Student: The target is a cupin domain-containing protein from Microbacteriaceae.

Target sequence: MSHGDVQLESENFRVTQWVLQPEEEIPLHLHEHHYVVVPLVNGTLKVVPTEGDSFELALTKGVAYERSAGAHHVVGNAGSEELRFLEVENLHTGLTG

Starting antibody Fv: VH: EVQLLESGGGLVQPGGSLRLSCAASGFTFSDYGMSWVRQAPGKGLEWVSAISWGGRRTYYADSVKGRFTISRDNSKNTLYLQMNSLRAEDTAVYYCAKGETYWDYWGQGTLVTVSS VL: DIQMTQSPSSLSASVGDRVTITCRASQSIFDYLNWYQQKPGKAPKLLIYAASALRSGVPSRFSGSGSGTDFTLTISSLQPEDFATYYCQQVIIRPPWTFGQGTKVEIK

This is the structural model for those sequences.
């Protein structure tokens, strides 16, 4: 497993830990499910969507936030220190097929 | 309109050096990582090097580590590849590509020939 | 390093044929796989990212499938402009980001 470490995959949820060094990126990807991001450290996430401008999100340790399925983006660590967070996917939600 | 224009290729003897440039326009250059990809005559694609959007992180294929240096100048919207200790097997068309891993735009390429 | 093996290395087909190209990774790359088309004398063009997502403007006759180690690019009805060489590329988070050796598609 590269930088994405699946810690749990059940019938209902998939939990992946991401660890990004400064300016390191998660490649362009599609989120098929709604998910919660749980920051494990303070930091700054850069988001580069396929359409529209890039933007930054301040991540506060332990302060979770939700993201909807359907995002196509590259995300990166815009801070100067290691960024670490969990993505908790609800496998019963999102882009239906 | 995204444009990437490579320059600096040419004929060089083994052990020599060249510096490639890639002039970028039509997008916010400093928001994107950049890559060099090469293709030897009649051969497939080989990733050579990548650099993060701010230049803090650089990556190299094992075949070029220690000999090539990728860099960028975000104030000039320009990507560079300094190639030292060139070998015959470095002969290729060198492409500049937008992104580290998602290369939706490529330049036209510049030919580097390493020959006695 | 992750090795990417494409099959076949080349093929000949007629206009209208269904063409299937496979790509195998030496270890799991999940769905971090791109497909490129390259025509003679031109730079490559991105067709598909994330194994199955079509880049905007790519004709719907192109499709990608697979995850883990086995991936497929399919052209449902080959057209004259599809004569080209096709490359897969793994793009898992850490380099090196390696390509398959390519598949040349020739139109009869």
């Amino acid at each position: 497993m590269s930088h994405g470490d699946v810690q749990l995959e059940s019938e209902n949820f998939r939990v992946t830990q991401w660890v990004l060094q400064p300016e390191e990126e998660i490649p362009l990807h599609l989120h098929e499910h709604h998910y919660v991001v749980v920051p494990l450290v303070n930091g700054t996430l850069k988001v580069v969507p396929t359409e529209g401008d890039s933007f930054e999100l301040a991540l506060t340790k332990g302060v979770a936030y939700e993201r909807s399925a359907g995002a196509h983006h590259v995300v990166g660590n815009a801070g100067s220190e290691e960024l670490r967070f969990l993505e908790v996917e609800n496998l019963h939600t999102g882009l239906t097929g | 309109e995204v444009q990437l224009l490579e320059s600096g290729g040419g004929l060089v003897q083994p052990g020599g050096s060249l510096r490639l440039s890639c002039a970028a326009s039509g997008f916010t250059f400093s928001d994107y990582g950049m890559s060099w990809v090469r293709q030897a005559p009649g051969k497939g694609l080989e990733w050579v090097s990548a650099i993060s959007w701010g230049g803090r992180r650089t990556y190299y294929a094992d075949s070029v580590k220690g000999r090539f240096t990728i860099s960028r100048d975000n104030s000039k919207n320009t990507l560079y590849l300094q190639m030292n200790s060139l070998r015959a097997e470095d002969t290729a068309v060198y492409y500049c590509a937008k992104g580290e891993t998602y290369w939706d735009y490529w330049g036209q390429g510049t030919l580097v020939t390493v020959s006695s | 390093d992750i090795q990417m093996t494409q099959s076949p290395s080349s093929l000949s087909a007629s206009v209208g044929d269904r063409v299937t190209i496979t790509c195998r990774a030496s270890q799991s790359i999940f769905d971090y796989l791109n497909w490129y088309q390259q025509k003679p004398g031109k730079a490559p063009k991105l067709l598909i990212y994330a194994a199955s997502a079509l880049r905007s403007g790519v004709p719907s006759r192109f499709s990608g499938s697979g995850s883990g180690t086995d991936f497929t690019l399919t052209i449902s009805s080959l057209q004259p402009e599809d004569f080209a060489t096709y490359y897969c590329q793994q793009v898992i988070i850490r380099p090196p980001w390696t390509f398959g050796q390519g598949t040349k598609v020739e139109i009869k």

Tutor: All structures and effects on binding here are a model's predictions, presumably reasonable guesses, and none is measured.

Student: Numbering each chain sequentially, with target residues unprefixed, what comes of glutamate in place of H:Tyr59 (CDR-H2) and arginine in place of L:Tyr32 (CDR-L1)?

Tutor: The pair is computed to be neutral, so the starting design remains the current lead. H:Tyr59 only grazes Glu24, leaving little to lose. L:Arg32 trades the ring's packing against Pro27 for glancing contacts.

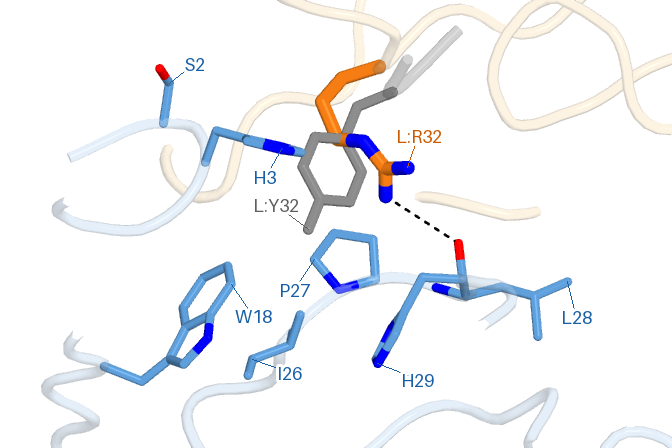
Arginine in place of L:Tyr32 near His3, Pro27 and Leu28, with the old side chain gray, the new orange and the target blue. Dashes in these pictures mark polar contacts in a single prediction; the text follows the consensus of the predictions, so the two can differ.

Student: What about proline in place of H:Gly55 and phenylalanine in place of H:Arg56, both in CDR-H2, with methionine in place of L:Tyr32?

Tutor: This mutant is computed to be strongly unfavorable, and cannot be placed reliably on the target. In the current lead, the backbone at H:Gly55 and H:Arg56 hydrogen-bonds to Glu23. Proline lacks an amide hydrogen and may disrupt that loop, though any of the mutations could contribute.

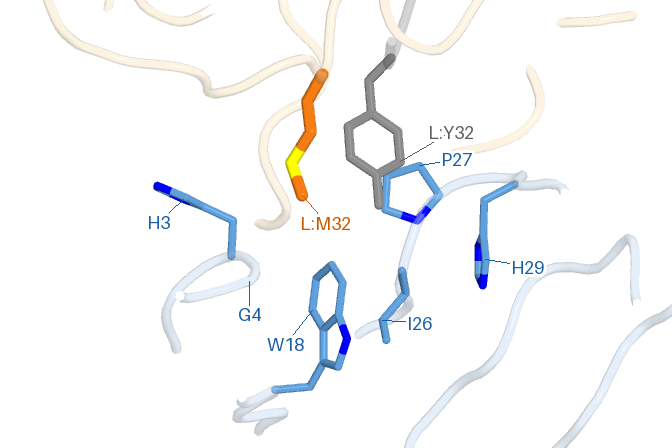
Methionine in place of L:Tyr32, with Trp18, Ile26 and Pro27.

Student: And tyrosine in place of H:Ser52 (CDR-H2), asparagine in place of H:Arg56 and lysine in place of H:Glu100 (CDR-H3)?

Tutor: Together they are computed to be unfavorable. H:Lys100 turns a like-charge encounter with Glu25 into a salt bridge, but H:Tyr52 loses serine's hydrogen bond to Glu23, and H:Asn56 keeps Glu23 while giving up Pro22. The CDR-H2 losses may outweigh the charge pairing.

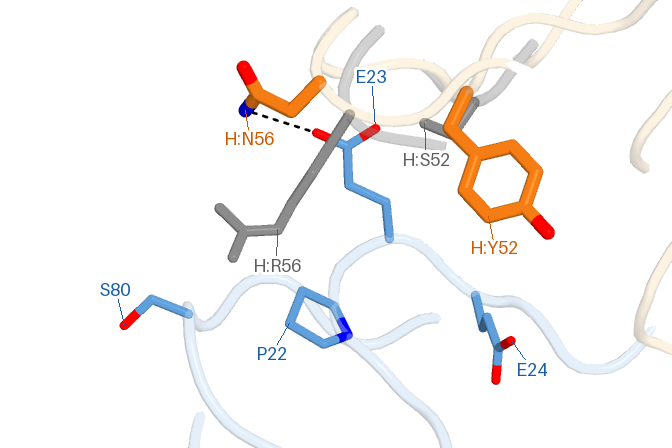
Asparagine in place of H:Arg56 and tyrosine in place of H:Ser52, near Pro22, Glu23 and Glu24.

Student: How does tyrosine in place of L:Arg94, in CDR-L3, fare?

Tutor: No real change is computed. Hydrogen bonds to Ser2 and His3 disappear while the ring rests against Met1 and His3, apparently an even trade.

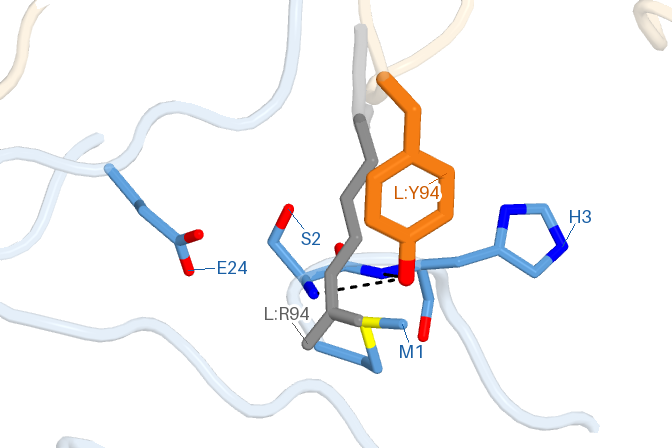
Tyrosine in place of L:Arg94, beside Met1, Ser2 and His3.

Student: What of arginine in place of H:Glu100, isoleucine in place of L:Tyr32 and methionine in place of framework residue L:Tyr49?

Tutor: The set is computed to be neutral. H:Arg100 forms a salt bridge with Glu25, and L:Ile32 adds Ser2 and His3 to its Pro27 contact. However, L:Met49 keeps only Leu28, losing the packing and hydrogen bond with His72. Gains and losses may cancel.

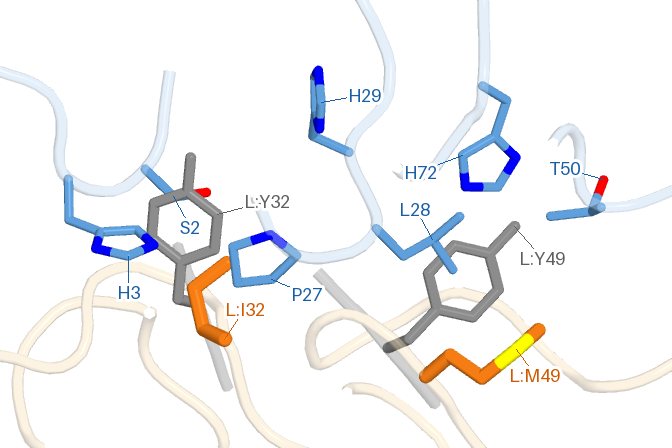
Isoleucine in place of L:Tyr32 and methionine in place of L:Tyr49, near His3, Pro27, Leu28 and His72.

Student: And leucine in place of H:Gly33, in CDR-H1?

Tutor: It is computed to make little difference. Either residue merely brushes Glu25, so the added hydrophobic bulk finds no real partner.

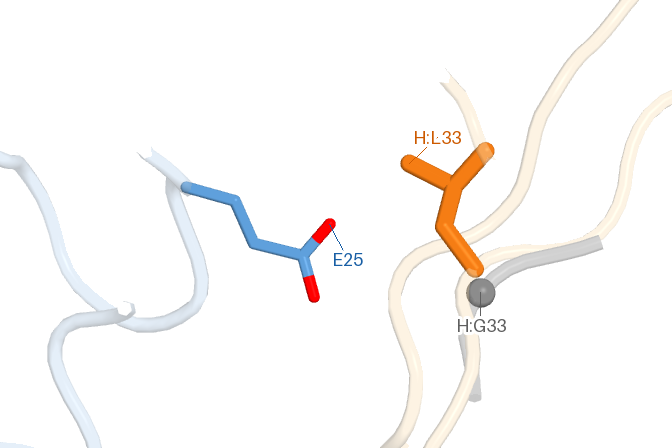
Leucine in place of H:Gly33, near Glu25.

Student: What happens with serine in place of H:Tyr102 (CDR-H3), tryptophan in place of L:Tyr32 and serine in place of L:Ala53 (CDR-L2)?

Tutor: This combination is computed to be favorable and becomes the current lead. Where tyrosine packed only on Pro27, the broader ring of L:Trp32 reaches Trp18, Ile26, Pro27 and His29, a patch suited to an aromatic face. H:Ser102 gives up Leu28, H:Trp103 gains Val74, and L:Ser53 just skims Leu30. L:Trp32 is a plausible contributor, but its share is not isolated.

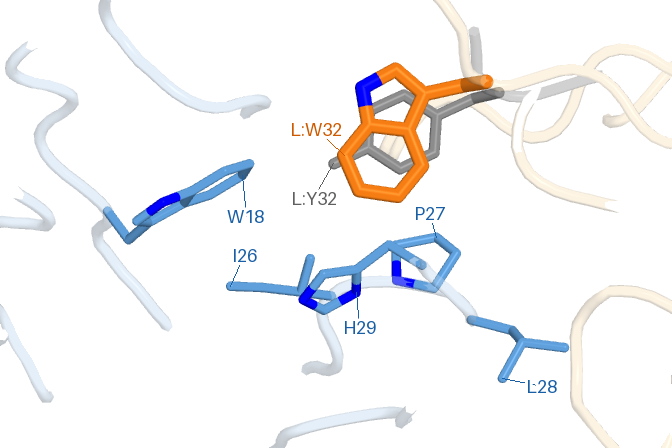
Tryptophan in place of L:Tyr32, among Trp18, Ile26, Pro27 and His29.

Student: What about glutamine in place of H:Glu100 and leucine in place of H:Trp103, also in CDR-H3?

Tutor: The computed effect is favorable, and both carry forward. H:Gln100 still lies against Glu25, but without the negative charge, presumably easing repulsion. H:Leu103 loses tryptophan's contacts with Leu28 and Val74, while H:Ser102 settles against Leu28. Either mutation could be responsible.

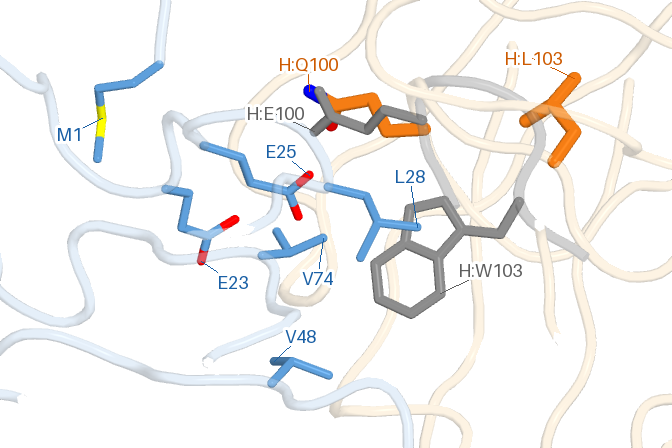
Glutamine in place of H:Glu100 and leucine in place of H:Trp103, with Glu25, Leu28 and Val74.

Student: And tyrosine back in place of H:Ser102?

Tutor: That reversal is computed to be unfavorable. Both residues contact Leu28, but with tyrosine, L:Tyr49 loses His29, although H:Gln100 gains a hydrogen bond to Glu25. The larger side chain may disturb the neighboring light-chain packing.

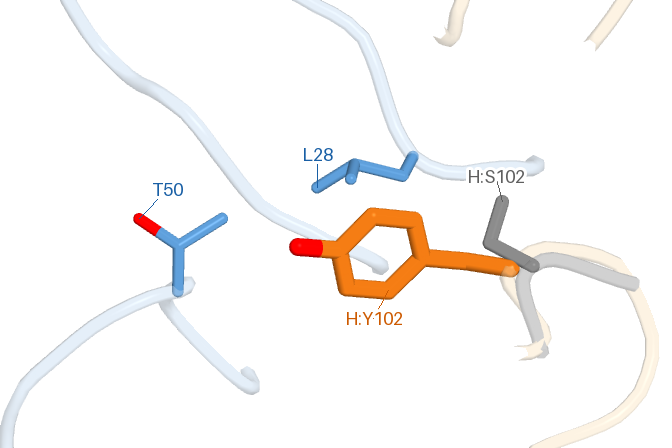
Tyrosine in place of H:Ser102, near Leu28 and Thr50.

Student: How about glycine in place of L:Ile92, in CDR-L3?

Tutor: Computed to be favorable, this mutant becomes the current lead. Neither residue does more than graze the target, so the changes fall to others. L:Val91 gains a backbone hydrogen bond to His3 and packs against Pro27, and L:Ala50 meets His29. Glycine's small size or backbone freedom may let the loop seat better.

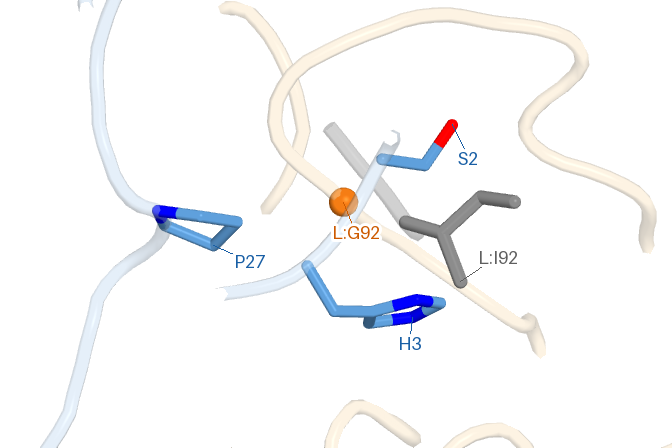
Glycine in place of L:Ile92, near Ser2, His3 and Pro27.

Student: What follows from phenylalanine in place of H:Arg56, asparagine in place of H:Tyr59 and tryptophan in place of L:Gly92?

Tutor: The trio is computed to be strongly unfavorable. H:Phe56 retains Pro22 and Glu23 but removes a positive charge near acidic residues, and H:Asn59 loses a faint touch on Glu24. L:Trp92 hardly reaches the target, while L:Phe30 and L:Trp32 lose His3. Crowding is possible, but the contacts do not explain so large a drop.

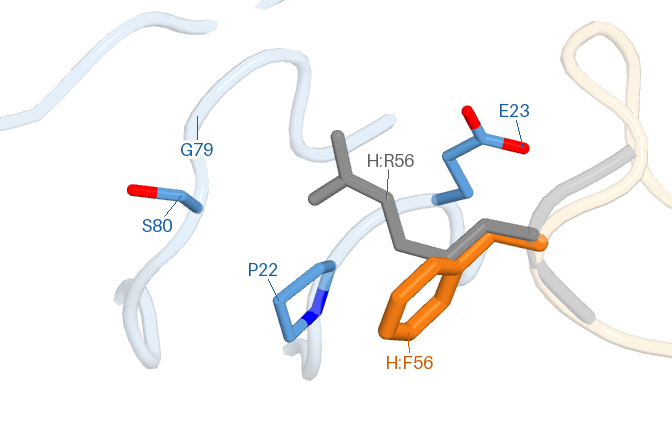
Phenylalanine in place of H:Arg56, beside Pro22 and Glu23.

Student: And asparagine in place of L:Gly92?

Tutor: On its own, it is computed to be unfavorable. Asparagine only brushes Ser2 and His3, while L:Trp32 and L:Val91 lose their His3 contacts and L:Ala50 loses His29. Like isoleucine, it seems to take up room without offering anything back.

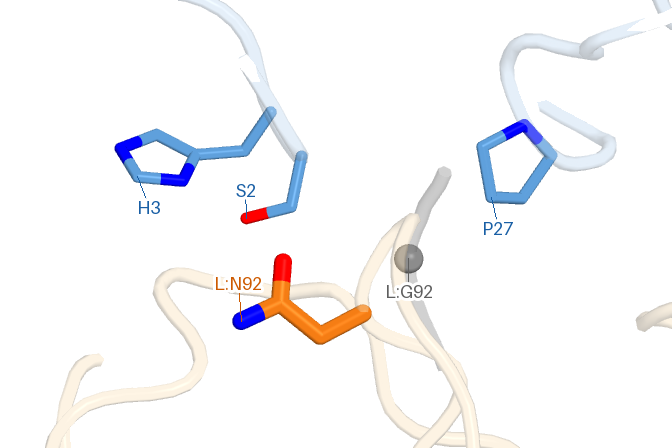
Asparagine in place of L:Gly92, near Ser2, His3 and Pro27.

Student: What about tyrosine in place of both H:Ser102 and L:Trp32?

Tutor: The result is computed to be unfavorable. H:Tyr102 adds Val74 to its Leu28 contact, but the smaller ring of L:Tyr32 misses Ile26 and His29, and L:Tyr49 and L:Ala50 also lose His29. Since H:Tyr102 was unfavorable alone, the cost of losing tryptophan remains uncertain.

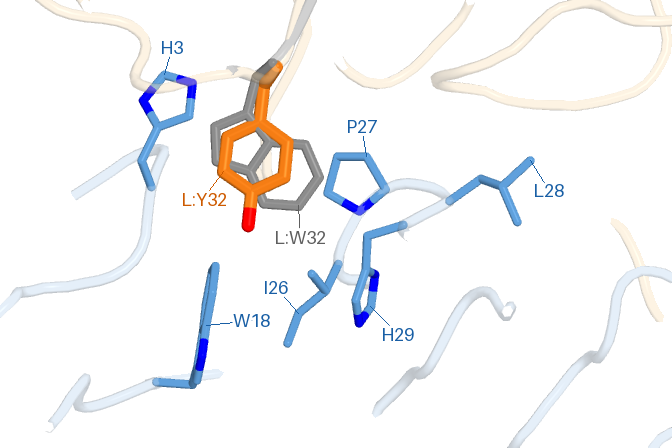
Tyrosine in place of L:Trp32, among His3, Trp18, Ile26, Pro27 and His29.

Student: And tyrosine in place of H:Gly54, in CDR-H2, with isoleucine in place of H:Ser102?

Tutor: These are computed to be strongly unfavorable. H:Tyr54 keeps the backbone hydrogen bond to Glu23 and H:Ile102 keeps Leu28. Elsewhere, H:Asp31 loses its salt bridge with Lys46, H:Arg56 leaves Pro22 and L:Tyr49 leaves His29. Bulk at either position may shift the surrounding loops.

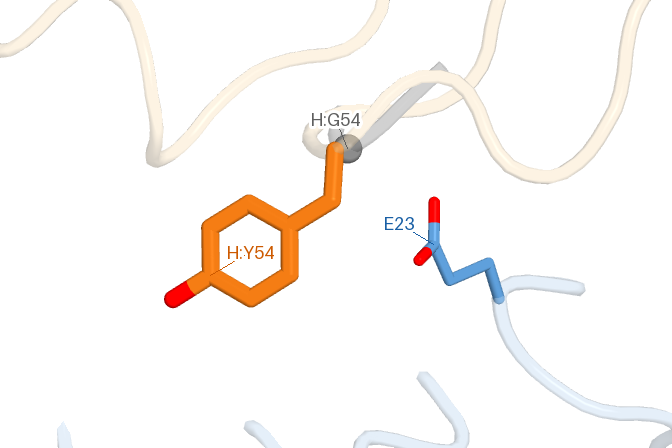
Tyrosine in place of H:Gly54, beside Glu23.

Student: What of lysine in place of H:Arg56, alanine in place of H:Gln100 and valine in place of L:Tyr49?

Tutor: Their computed effect is neutral, so the current lead stands. H:Lys56 loses Pro22 but preserves the charge and the Glu23 backbone bond. H:Ala100 scarcely reaches Glu25, which H:Thr101 now hydrogen-bonds. L:Val49 keeps Leu28 but drops His29 and His72, suggesting that tyrosine is dispensable here.

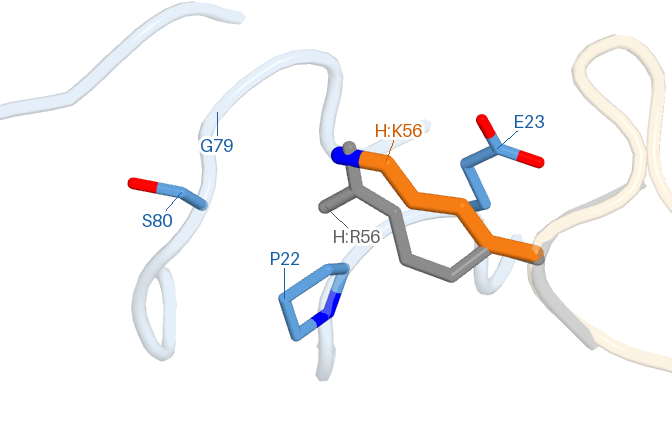
Lysine in place of H:Arg56, near Pro22 and Glu23.

Student: And aspartate in place of L:Ser28 (CDR-L1) with alanine in place of L:Ser56 (CDR-L2)?

Tutor: This mutant is computed to be about level with the current lead. L:Asp28, like serine, has no lasting target contact, and L:Ala56 loses only a glancing one with Glu51. The L:Val91 bond to His3 and the L:Ala50 contact with His29 also vanish, so they may not explain the benefit of L:Gly92.

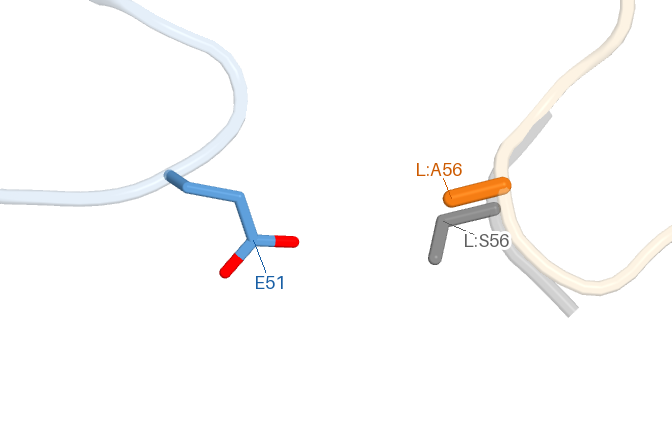
Alanine in place of L:Ser56, near Glu51.

Student: Which design comes out best overall?

Tutor: The one carrying H:Gln100, H:Ser102, H:Leu103, L:Trp32, L:Ser53 and L:Gly92. It is computed to be far more favorable than the start, with a confidently predicted interface.

Final sequence: VH: EVQLLESGGGLVQPGGSLRLSCAASGFTFSDYGMSWVRQAPGKGLEWVSAISWGGRRTYYADSVKGRFTISRDNSKNTLYLQMNSLRAEDTAVYYCAKGQTSLDYWGQGTLVTVSS VL: DIQMTQSPSSLSASVGDRVTITCRASQSIFDWLNWYQQKPGKAPKLLIYAASSLRSGVPSRFSGSGSGTDFTLTISSLQPEDFATYYCQQVGIRPPWTFGQGTKVEIK

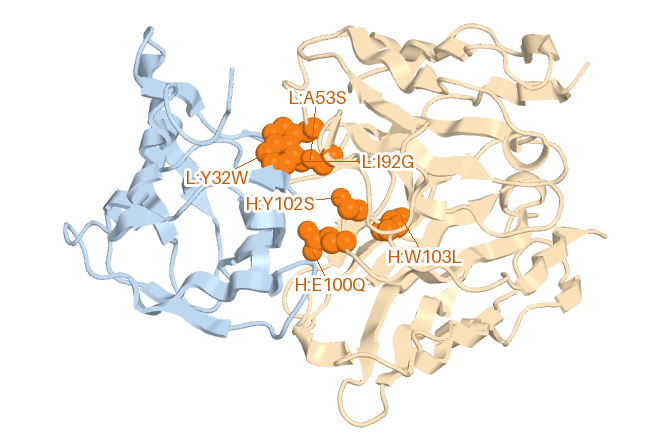
The whole final complex, with the target pale blue, the binder pale orange and side chains that differ from the start as orange spheres.

Student: What does this target want from a binder?

Tutor: The predictions favor a CDR-H2 that cradles Glu23 with H:Ser52 and the backbone of H:Gly54, H:Gly55 and H:Arg56, perhaps helped by the positive charge at H:Arg56. Alongside, H:Trp53 packs against Lys46 and Gly76 through Ala78, and H:Asp31 pairs with Lys46, though neither was varied.

They also favor a broad aromatic, L:Trp32, across Trp18, Ile26, Pro27 and His29, an uncharged H:Gln100 beside Glu25, and a small H:Ser102 against Leu28. L:Gly92 does best of the residues tried there, next to L:Ile93 and L:Arg94, which contact the target's N-terminus and Glu24.

The clearest things to avoid are tyrosine in place of H:Ser102 and larger residues in place of L:Gly92. Proline or added aromatic rings around Glu23 also look risky, though they appear only in combinations. A salt bridge to Glu25 is no guarantee of a predicted gain.